Engineer: The target is DNA polymerase III subunit chi from a Gammaproteobacteria bacterium: MSTQVEFLLLKSNEQWSATAIESLNKLYAQYERVLVVSENRQQLQQLDELLWHNSAKQFVPYSLDSECYSNSTSVLLTDAQPLKRRYNALLNIGAKMSQNPEQFRSIIELVSIDENDKEQARMHYKHYRHLGFQISHQQLD

The starting minibinder is: LEELEERFAERLGGMTLEEIRADPDARAEYQRLLIEFRRAFRRETGNESLSAFEEYMREVEARFLR

Structure prediction before any mutation:
């Protein structure tokens, strides 16, 4: 069984919020247990703000990894690279690749317009290809 | 679902969503209850639809939150 990876290539910083939310909702609907990763805690806090104000209409249960019952949630927002298989899908909103990507059935990586982020995404692509994952990408309008 | 609604009303009743967000204990209880509501909704109604669940939860919030 091969992991599916989708790279979503942003065309502007303004697309980040809508793209992150849509990607999370898609993964949650299909997999229910979704890990959202960024090494930048500011991005996690921004997503928390978005989920609280918008996701109340969709009632997706989520937690930041700092919360006391976070290990039982459906969607976990974290800067860590968890070693245990508790999640079926990964939304990577940061620049660092998961250390154990094979644990996921599906991975979505958001790629910003920043040239360093684009270069990191190219390295992730090469690694996923060596692992035999099914890879696709989409340039957003 | 009745037991979860009673717990929701007891623990969170009369609060606004912003008050819940600002209180770590209330915020944790809210998120925990969403998980339990989703599981109980599926079990008791047999309905897997996320949109049906969302409609139900909207009513629960309208009844108990400010």
């Amino acid at each position: 069984m091969s992991t599916q990876v989708e790279f979503l290539l942003l065309k502007s910083n303004e697309q980040w919020s809508a793209t992150a939310i849509e990607s999370l909702n898609k993964l949650y609907a299909q997999y229910e247990r979704v890990l959202v990763v960024s090494e930048n805690r500011q991005q996690l806090q921004q997503l928390d703000e978005l989920l609280w104000h918008n996701s109340a209409k969709q009632f997706v249960p989520y937690s930041l990894d700092s919360e006391c019952y976070s290990n039982s949630t459906s969607v976990l927002l974290t800067d860590a690279q968890p070693l245990k298989r508790r999640y079926n899908a990964l939304l990577n909103i940061g620049a660092k690749m998961s250390q154990n990507p094979e644990q996921f059935r599906s991975i979505i990586e958001l790629v910003s317009i920043d040239e360093n982020d684009k270069e990191q995404a190219r390295m992730h692509y090469k690694h996923y290809r060596h692992l035999g994952f099914q890879i696709s990408h989409q340039q957003l309008d | 679902l009745e037991e979860l609604e009673e717990r929701f009303a007891e623990r969170l009743g009369g609060m606004t969503l912003e008050e819940i967000r600002a209180d770590p204990d209330a915020r944790a209880e809210y998120q925990r209850l969403l998980i339990e509501f989703r599981r109980a909704f599926r079990r008791e109604t047999g309905n897997e639809s996320l949109s049906a669940f969302e409609e139900y939860m909207r009513e629960v919030e309208a009844r108990f939150l400010r």

Analyst: Every structure here, and every gain or loss in binding, is computed rather than measured.

Engineer: Binder E18, in helix 2, hydrogen-bonds to target H53; in helix 4, E54 touches target Q58 and F59, and R58 grazes K57 and F59. Would you expect E18V, E54D and R58I to loosen the hold?

Analyst: No, the predicted hold is about unchanged, so the baseline stays. D54 bonds to target F59's backbone and I58 packs against F59, perhaps offsetting lost links to H53 and E49.

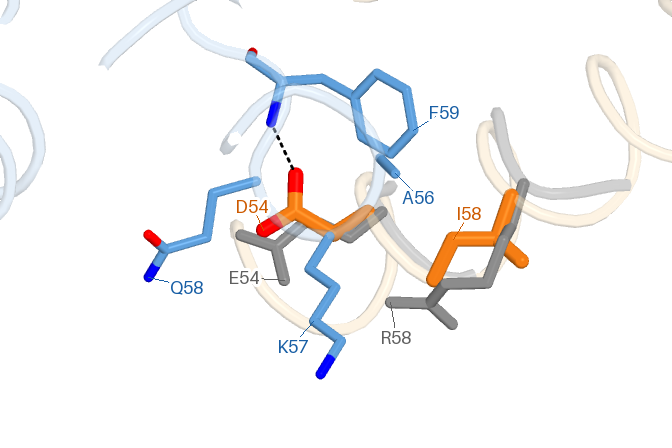
E54D and R58I near target Q58 and F59, with old side chains gray, new ones orange and target residues blue. Here and below, any dashes link polar atoms that lie close in one sampled model; some don't hold up in repeat predictions, and the text doesn't count them.

Engineer: In binder helix 3, Y30 touches target W52, I35 touches P61 and T73, and R42 salt-bridges E32. Are Y30L, I35V and R42M harmful or helpful?

Analyst: Harmful, the prediction says. L30 and V35 still reach target W52 and P61, but uncharged methionine drops the salt bridge, a plausible cost.

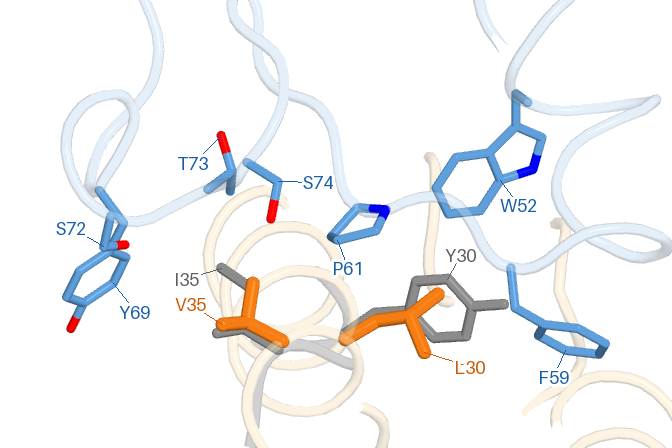
I35V and Y30L near target P61 and W52.

Engineer: In helix 2, L17's backbone bonds to target W52, while R21 salt-bridges target D48 and E49. With L17Y and R21V, would the binder hold more firmly?

Analyst: No, less firmly in the model. Both new residues touch target W52, but valine cannot pair with the acids, which probably matters.

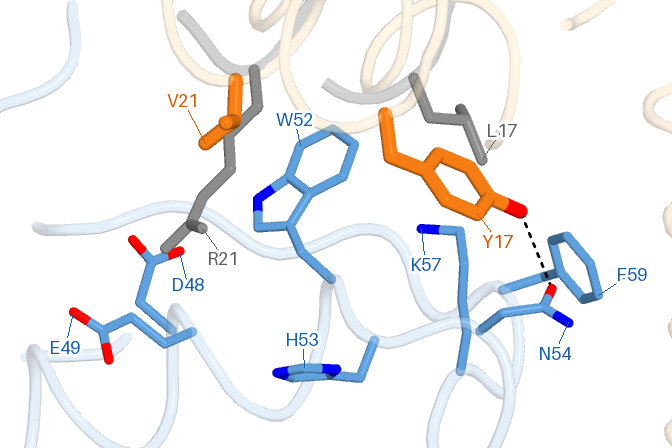
R21V and L17Y near target D48, E49 and W52.

Engineer: Along helix 3, A28 touches target Y69, L34 touches F59 and P61, and I35 touches P61 and T73. Do A28F, L34F and I35L favour binding or disfavour it?

Analyst: They strongly disfavour it, computationally. No reliable bound arrangement emerges, so contacts cannot explain why.

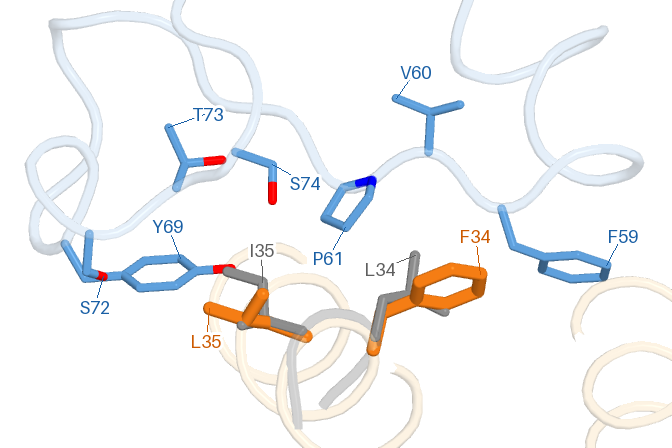
L34F and I35L overlaid on the earlier pose, near target F59 and P61.

Engineer: Binder R32, in helix 3, grazes target Y69; E54 and E61, in helix 4, touch target F59. Are R32L, E54D and E61D likely to strengthen binding?

Analyst: Yes, that is the prediction, and this becomes the baseline. L32 packs against target Y69, D61 keeps F59, and D54 bonds to its backbone. Leucine against an aromatic ring may help, though no mutation is isolated.

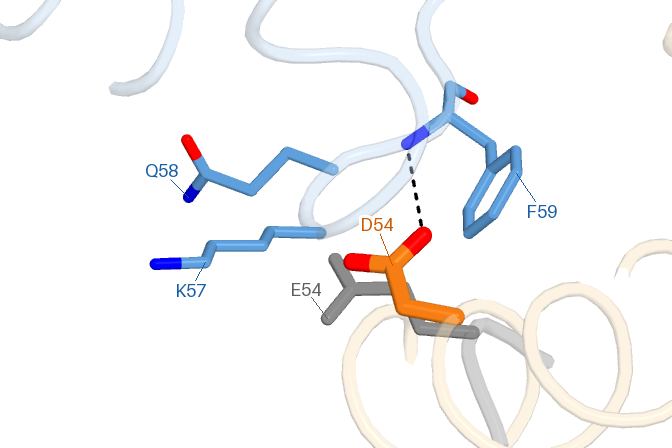
E54D beside target Q58 and F59.

Engineer: Binder L34 touches target F59 and P61; R58 now touches target A56 and F59 and bonds to K57's backbone. Would a candidate with L34P and R58L beat the baseline?

Analyst: Probably not; it is predicted to fall short. L58 keeps only target F59, which P34 hardly reaches. Proline may also distort helix 3.

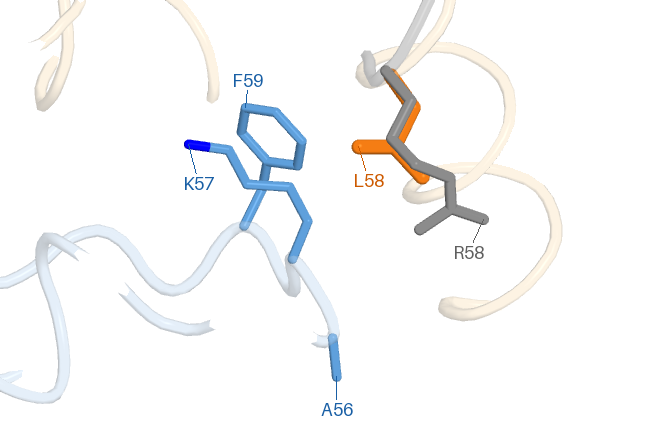
R58L near target A56, K57 and F59.

Engineer: Binder R21 pairs with target D48, L32 touches Y69, and D54 bonds to F59's backbone. Would you expect R21Y, L32R and D54Y to loosen the hold?

Analyst: Yes, greatly, in the prediction. The complex is too uncertain to read contacts from.

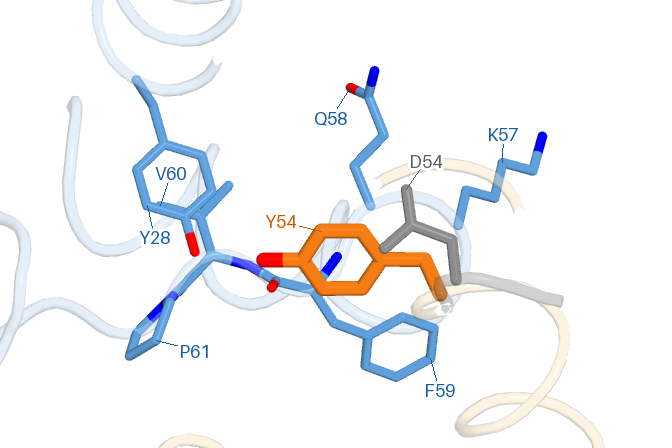
D54Y overlaid on the earlier pose, near target Q58 and F59.

Engineer: In helix 3, R27 salt-bridges target D48 and E67, while L34 and I35 flank target P61. Are R27N, L34M and I35Q harmful or helpful?

Analyst: Apparently harmful, as modelled. M34 adds target V60 and Q35 bonds to S72 and S74, but N27 loses its salt bridges, which may outweigh those gains.

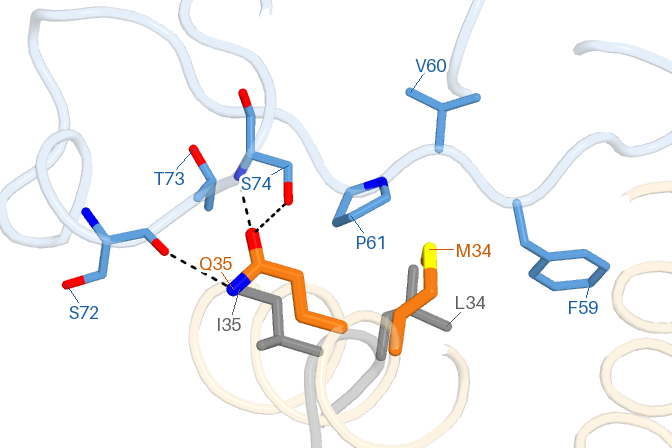
I35Q and L34M near target P61 and S74.

Engineer: Binder R27 pairs with those acids, while D54 and R58 bond to the target backbone at F59 and K57. With R27H, D54L and R58D, would it hold more firmly?

Analyst: No, far less firmly, by prediction. H27 bonds to target Y69, but its salt bridges vanish, as do both backbone bonds. Those losses probably add up.

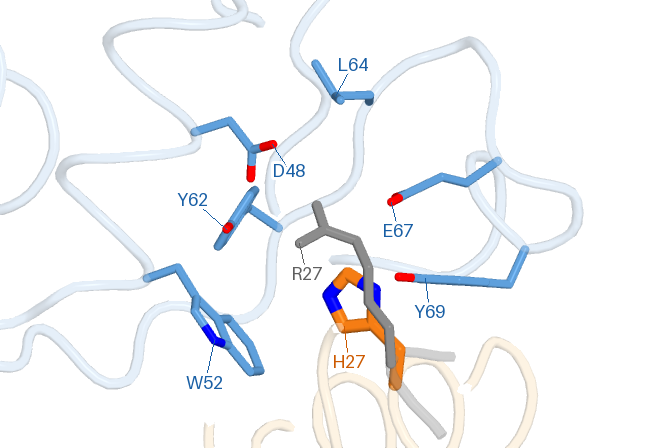
R27H near target D48, E67 and Y69.

Engineer: Binder R21 and R42 pair with target D48 and E32, and L32 touches Y69. Do R21S, L32N and R42L favour binding?

Analyst: They are predicted to disfavour it. Both salt bridges go and N32 only grazes target Y69; any of these could be responsible.

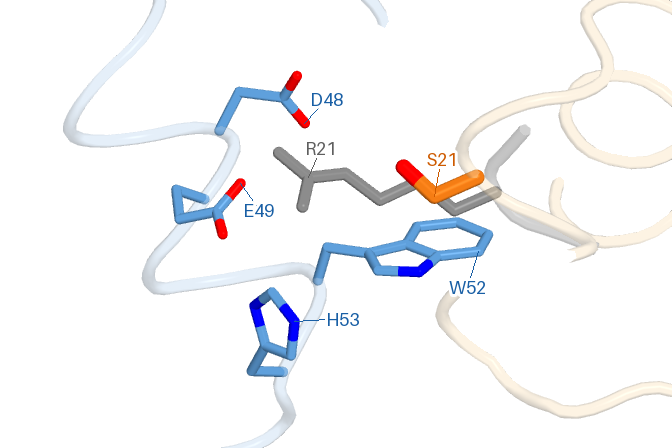
R21S near target D48 and W52.

Engineer: Binder I20, in helix 2, touches target W52; L34 and D54 meet target F59. Are I20S, L34F and D54E likely to strengthen binding?

Analyst: No, predicted binding weakens sharply. S20 and F34 keep their partners, while E54 loses the backbone bond. The starting design tolerates E54, so I suspect serine's smallness or phenylalanine's bulk too.

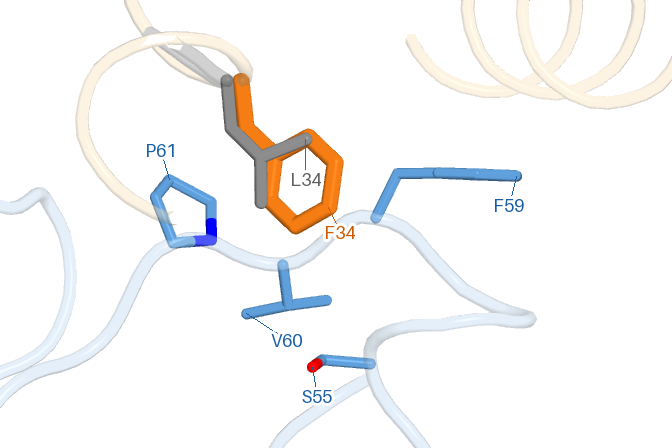
L34F beside target F59 and P61.

Engineer: Binder I35 touches target P61 and T73; M57, in helix 4, touches target F59. Would a candidate with I35V and M57Q beat the baseline?

Analyst: Most likely, says the model, and it becomes the baseline. Both keep their partners, and binder L32 gains target S72. Contacts explain little here, though valine's earlier setback may have come from the accompanying mutations.

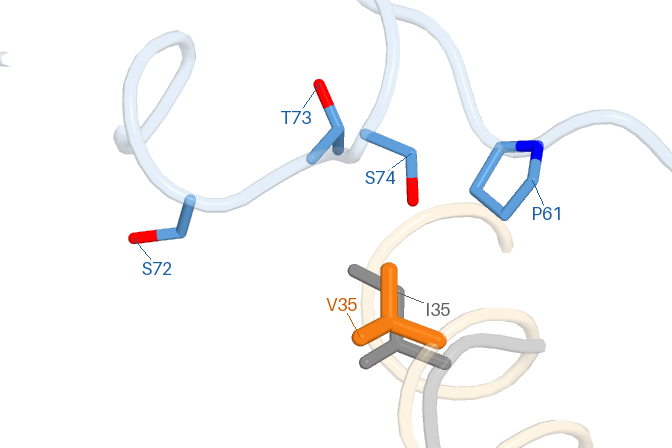
I35V near target P61 and T73.

Engineer: Binder E18 bonds to target H53; in helix 4, L50 touches target Y28 and A29, and Q57 touches F59. Would you expect E18T, L50I and Q57N to loosen the hold?

Analyst: Yes, the modelled hold loosens. T18 loses target H53 while the others keep their partners. That bond also disappears in an earlier, neutral candidate, so the cause is unclear.

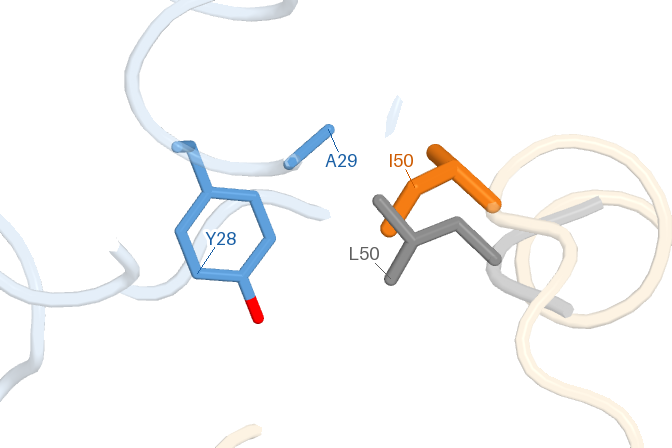
L50I beside target Y28 and A29.

Engineer: Binder A28 now grazes target C68, S51 in helix 4 has no lasting contact, and R58 touches target F59. Are A28G, S51A and R58E harmful or helpful?

Analyst: Helpful, the prediction suggests, giving a new baseline. G28 grazes target Y69, A51 stays clear, and E58 adds target K57, although the H53 bond goes. Glutamate may suit that lysine, but shorter aspartate appears in a poor candidate, and the credit remains shared.

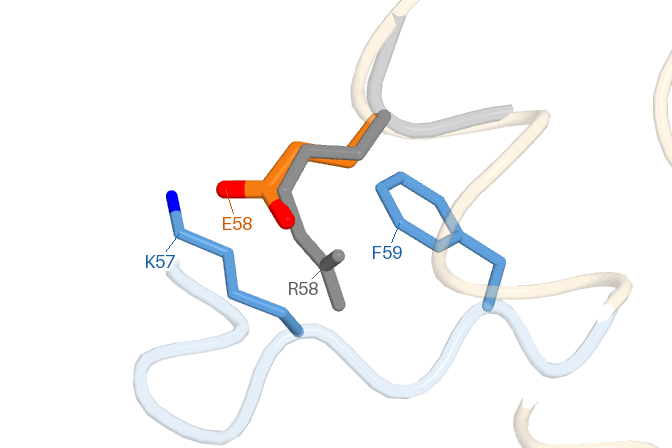
R58E beside target K57 and F59.

Engineer: Binder Q31, in helix 3, bonds to target Y62's backbone; V35 touches P61, and E58 touches K57 and F59. With Q31L, V35D and E58S, would it hold more firmly?

Analyst: No, the computed hold is far weaker. L31 meets target W52, Y62 and Y69 but loses the backbone bond, D35 bonds to S74, and S58 loses K57. An unpartnered backbone group or a charge beside P61 may be costly.

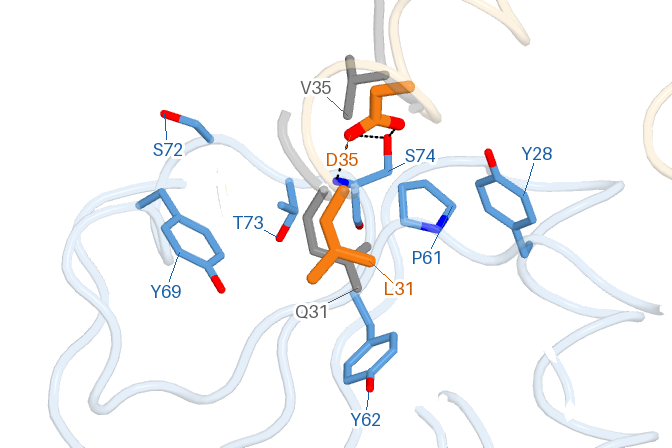
Q31L and V35D near target Y62, P61 and S74.

Engineer: Binder R21 bridges target D48 and E49; in helix 3, E29 makes no steady contact and Y30 touches target W52. Do R21Y, E29K and Y30V favour binding?

Analyst: They heavily disfavour it in the model, leaving no dependable pose to interpret. The other R21Y candidate does likewise, casting suspicion on that mutation.

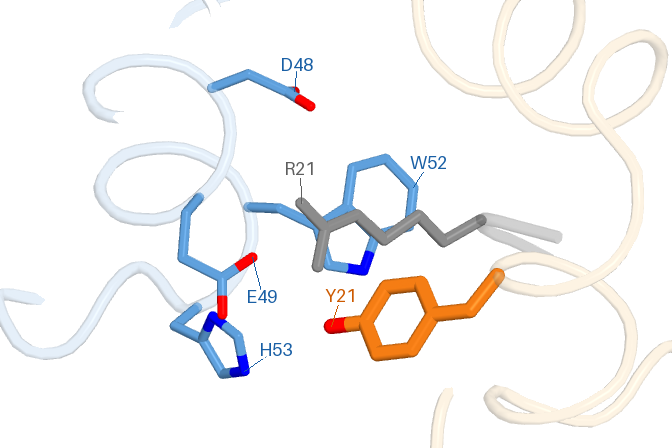
R21Y overlaid on the earlier pose, near target D48, E49 and W52.

Engineer: Binder I20 touches target W52, L50 touches Y28 and A29, and D54 bonds to F59's backbone. Are I20L, L50I and D54P likely to strengthen binding?

Analyst: No, a large weakening is predicted. L20 keeps target W52, but I50 leaves Y28 and A29, and P54 loses the bond. Proline may disturb helix 4, outweighing binder R38's new bond to target Y28.

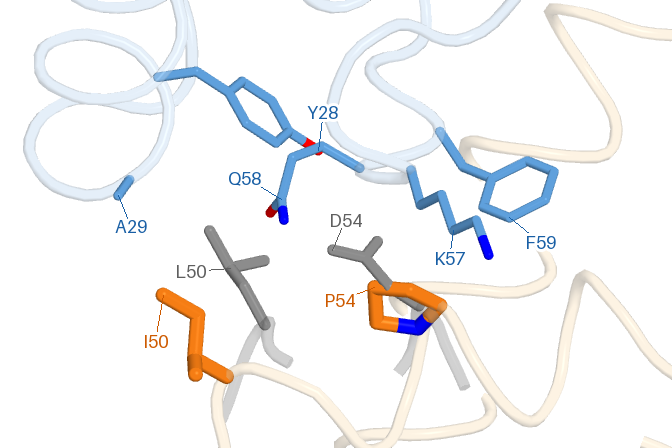
D54P and L50I near target F59, Y28 and A29.

Engineer: Which design comes out best?

Analyst: The one carrying A28G, R32L, I35V, S51A, E54D, M57Q, R58E and E61D, predicted with a confident interface to bind far better than the start: LEELEERFAERLGGMTLEEIRADPDARGEYQLLLVEFRRAFRRETGNESLAAFDEYQEEVDARFLR

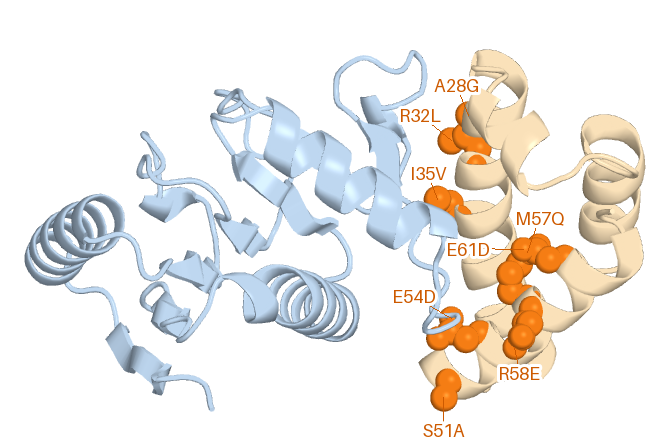
The final complex, with the target pale blue, the binder pale orange and mutated side chains as orange spheres.

Engineer: What does this target want from a binder?

Analyst: The predictions favour arginines at binder 21, 27 and 42, facing target acids D48, E49, E67 and E32. They favour I20 and Y30 against target W52, and moderately sized hydrophobic residues elsewhere: L32 on target Y69, L34 on F59 and P61, V35 on P61, and L50 on Y28 and A29. Binder Q31 and D54 supply hydrogen bonds to the target backbone, while Q57 and E58 lie against target F59.

They argue against replacing those arginines, aromatics at binder 21 or 34, prolines in the contacting helices, and trading backbone bonds for extra packing. Since mutations always come in groups here, each individual preference is an inference.